# Side-chain chemistry at the surface of a CENP-V/GFA domain

A surface that mixes methionines with charged and polar groups poses a double problem: a binder must cover flexible, oily side chains without stranding their polar neighbors. The site examined here, on a CENP-V/GFA domain-containing protein, was of this kind, and the binder was a 93-residue miniprotein. All structures and outcomes were predicted computationally, and none was tested in the laboratory.

Target sequence: MDEIALPLEGTCRCGATRFRITAAPMMTAACHCTGCQRMSSSAFSLTAMVQAEGFELLQGEPVLGGLRNPELQHSFCPACLTWMFTRLPEHGMVNVRPTMFDDLSWFSPFIETWTKTKLPWAQTGATHGFEEFPPMERFGELMADYAQRRG

Starting binder: GKEKDILKAKYFDIMYYMYKMLKAYLNGDEKEYKKAEKKLDKAFEKVGDLAEELKKSVKIDKEKKTQSMTVEGKVFEVDVNKPYSFFRQLAKL

A model of the two together, with the target as the first chain:
């Protein structure tokens, strides 16, 4: 039996925006880059990478924020300003903040990225670490390894 | 489920090395072309019995600078100008 129960719904802090995923994430990550630290007010951001066809907005009208970048469309609840997900249209992916999900019991970061700016005390438990991003040639094996280990 | 997602990961590798091989071909870089071809052969081996059908379906369009293969009746296209579109195409499965 699969560990993640789909569909899985999520919400911003105030409840005004709701969404769901209908496909298991292809990858989970923690990112230590300084942009993520600032946007999350945290040592790192957390990500569940989902194909866009497996992501559905149920309620609310998210607004763009964080940084003006058409390739990284950071989506916020307009009422409470929670950063909920980032759309990557060129990749056909939505990177969801997993702390938005109603059920978080399945989530742990499988990879961690930008460890070169990692705060020394920030332990994520990720299986793989990269000083910046994984090179593209590693993504297929990382996705396969993640798929085998999840669940 | 899990097995389908593992297969998608293998198709990602095939598309990635098709991209590398096509880019090397267009740049006239014989050393990189042979390196990518070897990696692509290994990526095809990982899909087992599907490999021969997929290899036979590969088509190159030099004018568009694209390469394609057919997976389960659906065309997957690699474009040297769109190196991250591979994720988007996995949704066809």
């Amino acid at each position: 039996m699969d560990e993640i129960a789909l569909p899985l719904e999520g919400t911003c802090r105030c409840g005004a925006t709701r969404f769901r995923i209908t496909a298991a994430p292809m990858m989970t990550a923690a990112c230590h880059c300084t942009g993520c630290q600032r946007m999350s007010s945290s040592a790192f951001s957390l990500t569940a990478m989902v194909q866009a066809e497996g992501f559905e907005l149920l309620q609310g009208e998210p607004v763009l924020g964080g940084l003006r970048n058409p390739e990284l469309q950071h989506s916020f609840c307009p009422a409470c300003l929670t950063w909920m997900f980032t759309r990557l249209p060129e990749h056909g992916m939505v990177n969801v903040r997993p702390t938005m999900f109603d059920d978080l019991s399945w989530f742990s970061p499988f990879i961690e990225t930008w460890t070169k700016t990692k705060l020394p005390w920030a332990q994520t438990g990720a299986t793989h670490g990269f000083e910046e991003f994984p090179p593209m040639e590693r993504f297929g094996e990382l996705m396969a390894d993640y798929a085998q280990r999840r669940g | 489920g899990k097995e389908k997602d593992i297969l998608k990961a293998k198709y990602f590798d095939i598309m990635y090395y098709m991209y590398k091989m096509l880019k090397a071909y267009l740049n006239g870089d014989e050393k990189e072309y042979k390196k990518a071809e070897k990696k692509l052969d290994k990526a095809f081996e990982k899909v087992g019995d599907l490999a021969e059908e997929l290899k036979k379906s590969v088509k190159i369009d030099k004018e568009k600078k694209t390469q394609s293969m057919t997976v389960e009746g659906k065309v997957f296209e690699v474009d040297v100008n769109k190196p991250y579109s591979f994720f988007r195409q996995l949704a066809k499965l």

Binder helix 1 lay along target residues M136 to R150, while helix 4 met the region around Q51 and H91. Each variant was made from the best design so far, called the template, and compared with it. All mutations were in the binder.

## The contacts of helices 1 and 4

The first variant combined K8Y, A9V and F87M. K8 had hydrogen-bonded to target Q51, A9 had rested against M143 and A144, and F87 had contacted H91, M93, F139 and M143, with a backbone hydrogen bond to Q51. The variant scored far below the template. No reliable pose emerged, and the loss could not be assigned to any one mutation.

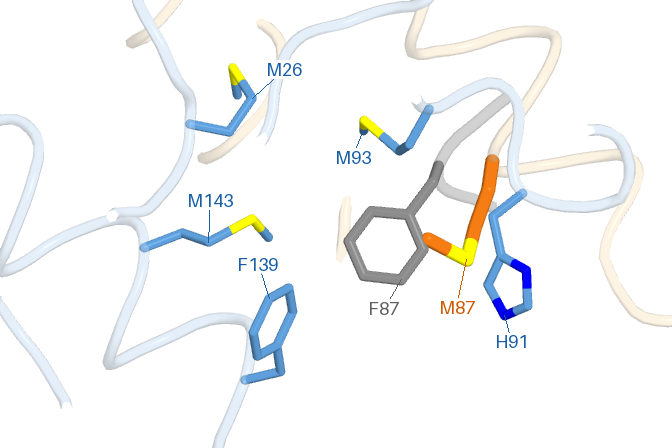
F87M beside target M26, H91, M93, F139 and M143, with the old side chain gray, the new one orange and target residues blue. Throughout, dashed lines are the polar contacts of just the one model drawn; the text counts only contacts that most of the models share.

D5E lengthened the acid that formed a salt bridge with target R150. It was computed to be unfavorable, and the binder's placement became uncertain. Since the charge was unchanged, the pairing may have depended on aspartate's shorter reach.

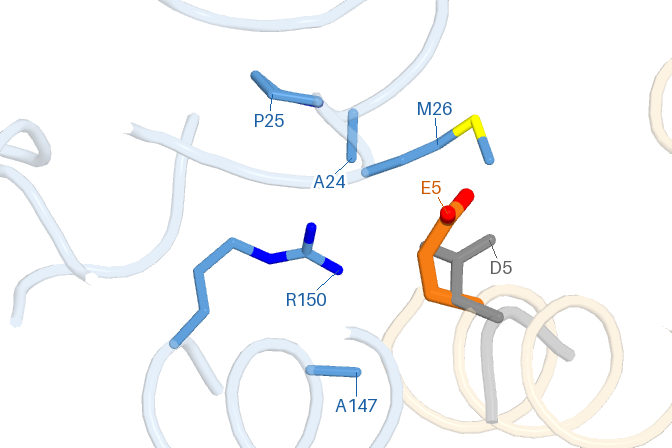
D5E with target A24, P25, M26, A147 and R150.

## Around target M136 and E137

P83K replaced a loop proline that only grazed target M136. This variant scored above the template and took its place. Lysine also barely reached M136, but binder F87 gained contact with it while leaving M93 and M143, and D13 lost its packing against G140. A more flexible loop may have let helix 4 resettle, although the contacts gave no clear explanation.

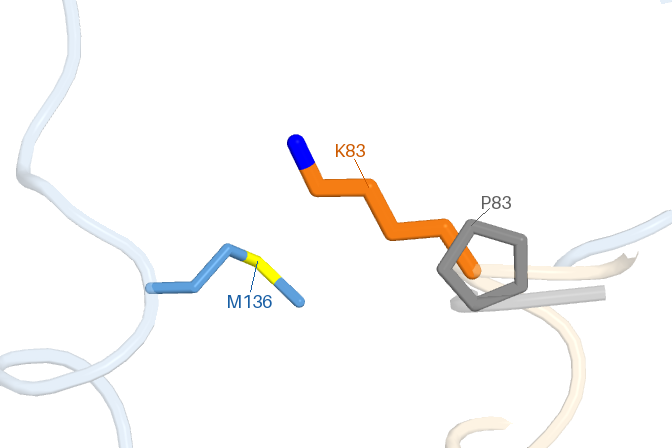
P83K near target M136.

Binder D13, now in faint contact with target E137, G140 and E141, was the site of D13H. The result fell below the template. Histidine brushed only E137, so removing a negative charge near two glutamates brought no evident benefit.

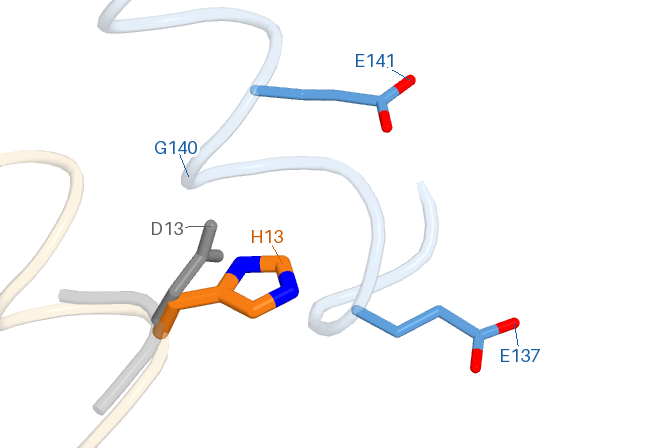
D13H with target E137, G140 and E141.

F87M was next made alone, replacing a ring that lay against target H91, M136 and F139. It was computed to be strongly unfavorable. Methionine kept only H91, and binder F86 lost M136, R88 lost its backbone hydrogen bond with H91, and A91 left E53, which K92 now touched. In this template, the rigid ring apparently helped to seat helix 4.

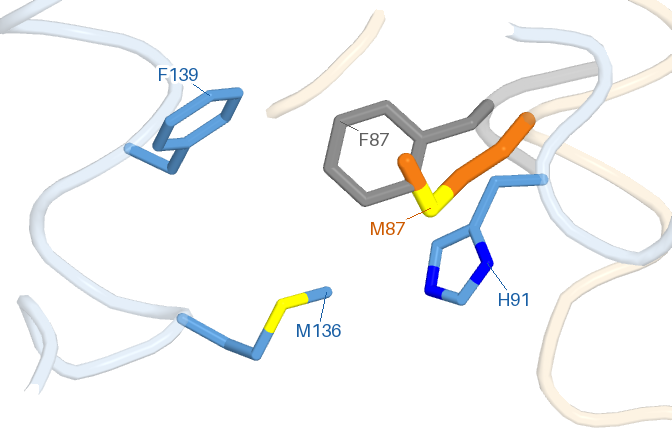
F87M with target H91, M136 and F139.

## The tip of helix 1

K2L was paired with Y17F. K2 had packed against target A147 and Q148 and hydrogen-bonded to the Q148 backbone, whereas Y17 scarcely touched E137. The pair scored well below the template and gave no dependable pose. Leucine cannot supply lysine's hydrogen bond, a plausible cost, though Y17F may have contributed.

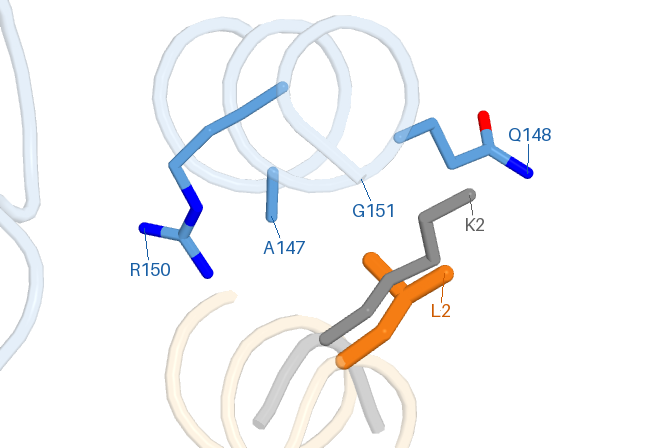
K2L with target A147, Q148, R150 and G151.

K2R exchanged the same lysine for another positive residue. This mutation was computed to be unfavorable. Arginine hydrogen-bonded to the backbones of target A147, R150 and G151 and added packing against G151, but gave up the bond to Q148. Extra contacts at this exposed edge were evidently no guarantee of improvement.

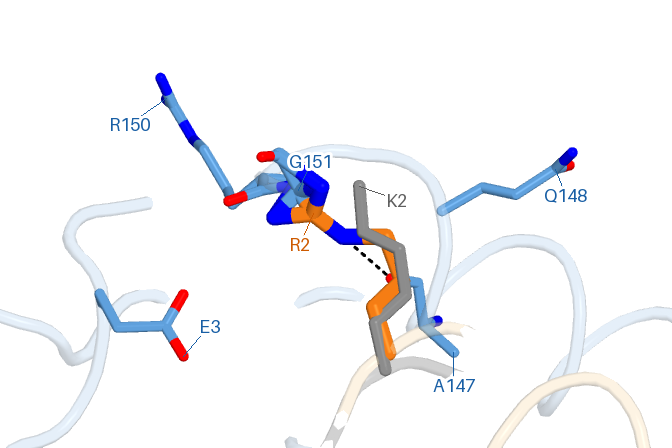
K2R with target E3, A147, Q148, R150 and G151.

## The central patch and adjoining loop

F12M and L90Q were introduced together. F12 had covered target M136, F139, G140 and M143, while L90 lightly touched M26, Q51 and M143. The variant scored far below the template, and its pose was unresolved. Either the loss of the flat ring or the arrival of a polar amide beside methionines could have been responsible.

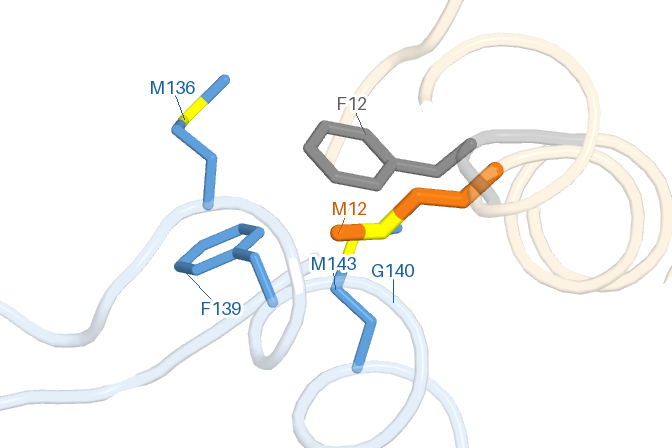
F12M, superimposed on the template's pose, with target M136, F139, G140 and M143.

Another variant added a hydroxyl to that ring with F12Y and, with A91G, removed a methyl group that rested on target E53. It was computed to be favorable and became the template. Y12 packed against F139, G140 and M143 and hydrogen-bonded to the M136 backbone, while G91 only skimmed Q51 and E53. Binder K83 now contacted M136, and F87 moved from M136 back to M93 and M143. Tyrosine plausibly suited a nonpolar patch bordered by exposed backbone, but the two mutations were not separated.

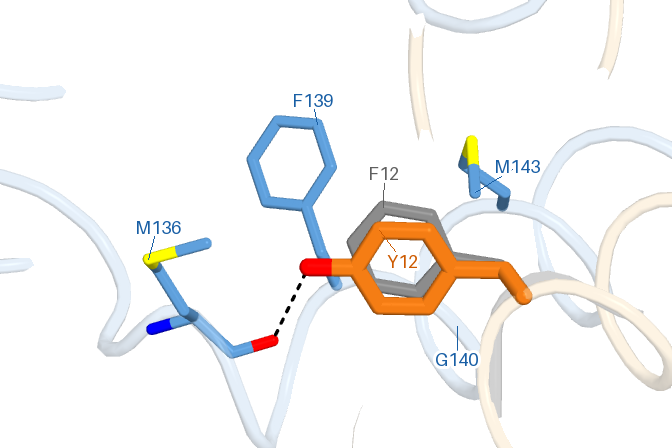
F12Y with target M136, F139, G140 and M143.

K82Q neutralized a loop residue with no persistent target contact. Scoring above the template, it was carried forward. Q82 took over from K83 against target M136, binder S85 gained a hydrogen bond to H91, and D13 returned to G140. Meanwhile, Y84 left H91 and Y12 lost its hydrogen bond, which therefore seemed dispensable. An uncharged side chain may have lain more easily against methionine.

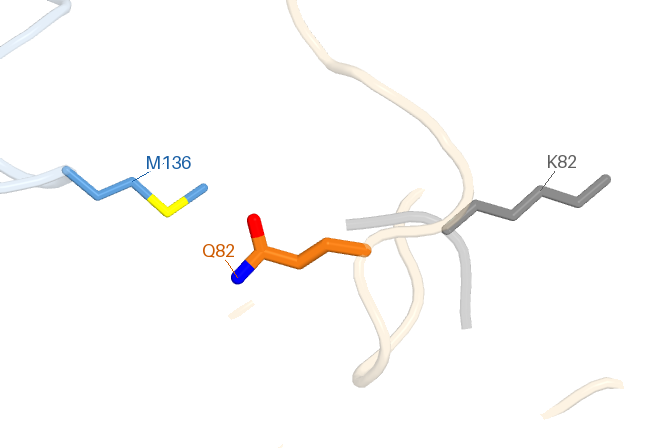
K82Q beside target M136.

## Helix 1 and positions away from the target

K2Y and Y17E altered the lysine bonded to target Q148 and the tyrosine that grazed E137. Together they were computed to be highly unfavorable. Y2 packed against A147 and G151 without the Q148 bond, E17 made no lasting contact, and Q82 left M136, although Y12 recovered its hydrogen bond. The missing lysine and repulsion between E17 and target E137 were both possible causes.

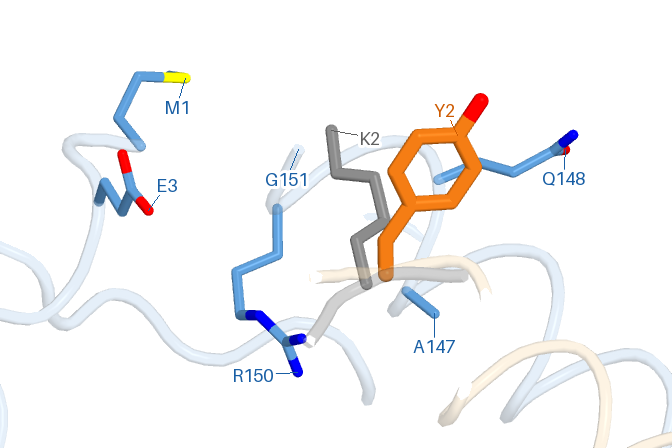
K2Y with target M1, E3, A147, Q148, R150 and G151.

Y12F, M15R and E77P were then combined. Of the original residues, only Y12 steadily touched the target, at F139, G140 and M143. The variant scored far below the template, with no trustworthy pose. Phenylalanine had been accommodated earlier, so suspicion also fell on the new charge at 15 and on proline, which can disrupt a strand such as the one holding 77.

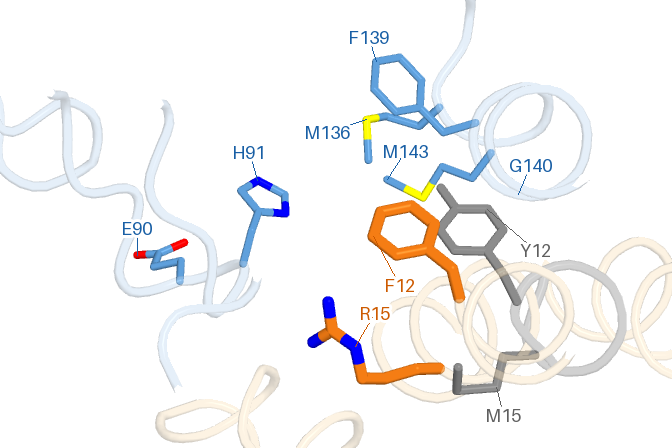
Y12F and M15R with target E90, H91, M136, F139, G140 and M143.

D41E lengthened an acid in helix 2 that had no steady contact with the target. It scored about level with the template and was not retained. E41 likewise stayed clear of the target, and the only contact lost was between binder D13 and G140.

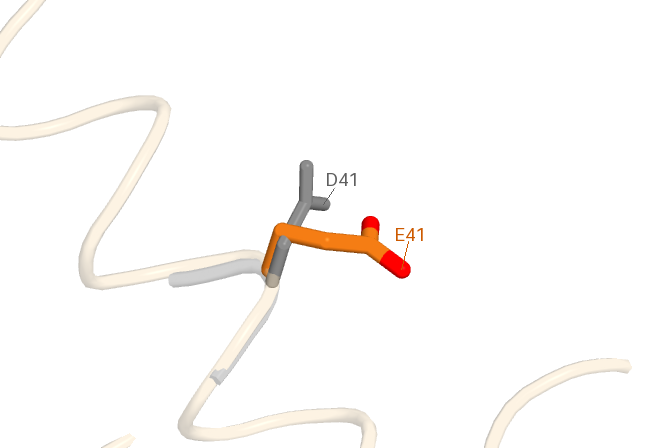
D41E, with no target residue near enough to be drawn.

## Facing target M26 and M143

Y17R, L50S and F87M formed the next variant. Y17 had barely reached target E137, L50 had no regular contact, and F87 lay against H91, M93 and F139. The combination was computed to be favorable, and all three mutations entered the template. M87 packed against M26, M93 and M143, with a backbone hydrogen bond to Q51. Binder D5 and K8 also gained M26, while D13 lost G140. R17 still only grazed E137, though their charges were complementary, and S50 remained out of contact. Because F87M alone had been strongly unfavorable earlier, its fit among the target's methionines probably depended on the accompanying or intervening mutations.

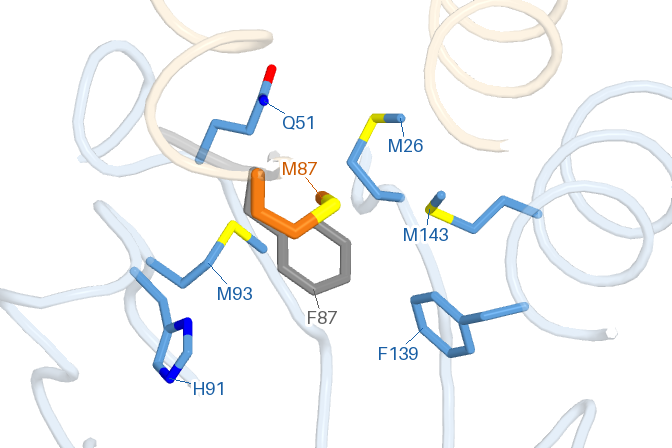
F87M with target M26, Q51, H91, M93, F139 and M143.

A9V enlarged the alanine facing target M143 and A144, and Q82E placed a charge on the residue touching M136. This pair scored far below the template. V9 added contact with G140, but E82 left M136, and binder D5 lost its packing against R150, K8 against M26 and Y12 against F139. Branched valine may have wedged helix 1 outward, and glutamate may have been ill suited to methionine, but neither was tested alone.

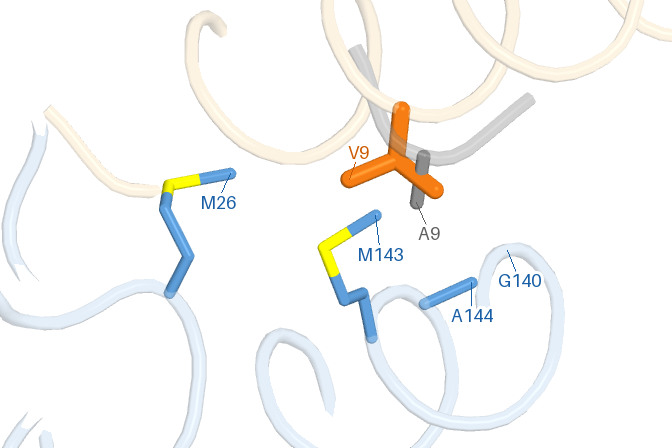
A9V with target M26, G140, M143 and A144.

## What the predictions favor

The best design carried F12Y, Y17R, L50S, K82Q, P83K, F87M and A91G. It scored far above the starting binder, and its interface was predicted with confidence.

Final binder: GKEKDILKAKYYDIMYRMYKMLKAYLNGDEKEYKKAEKKLDKAFEKVGDSAEELKKSVKIDKEKKTQSMTVEGKVFEVDVNQKYSFMRQLGKL

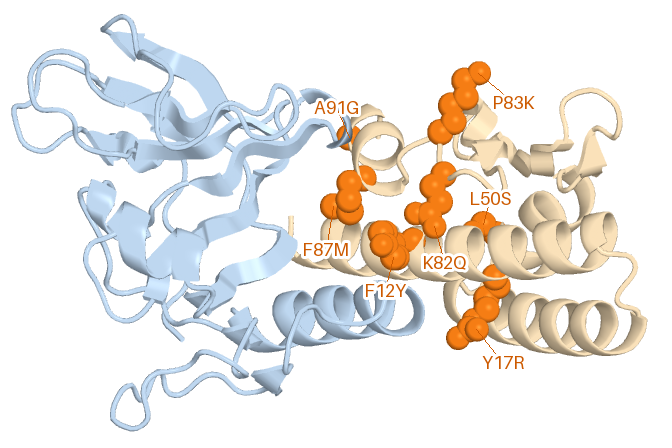
The final complex, with the target pale blue, the binder pale orange and side chains differing from the start shown as orange spheres.

Along helix 1, the predictions favored lysine at 2 for the target's Q148 backbone, aspartate at 5 for R150 and an aromatic ring at 12 over F139, G140 and M143. The best design also kept I6 against A147 and Q148, K8 bonded to Q51, a small alanine at 9 and Y16 against M136 and E137.

In the loop and helix 4, neutral Q82 and aromatic F86 covered target M136, while S85 and R88 hydrogen-bonded to the stretch from P89 to H91. Position 87 was served by a nonpolar side chain, with methionine favored only in the later sequence context.

The predictions argued against arginine at 2, glutamate at 5 and histidine at 13. On weaker evidence from combined mutations, they also discouraged uncharged residues at 2, valine at 9, methionine at 12 and an acid at 82.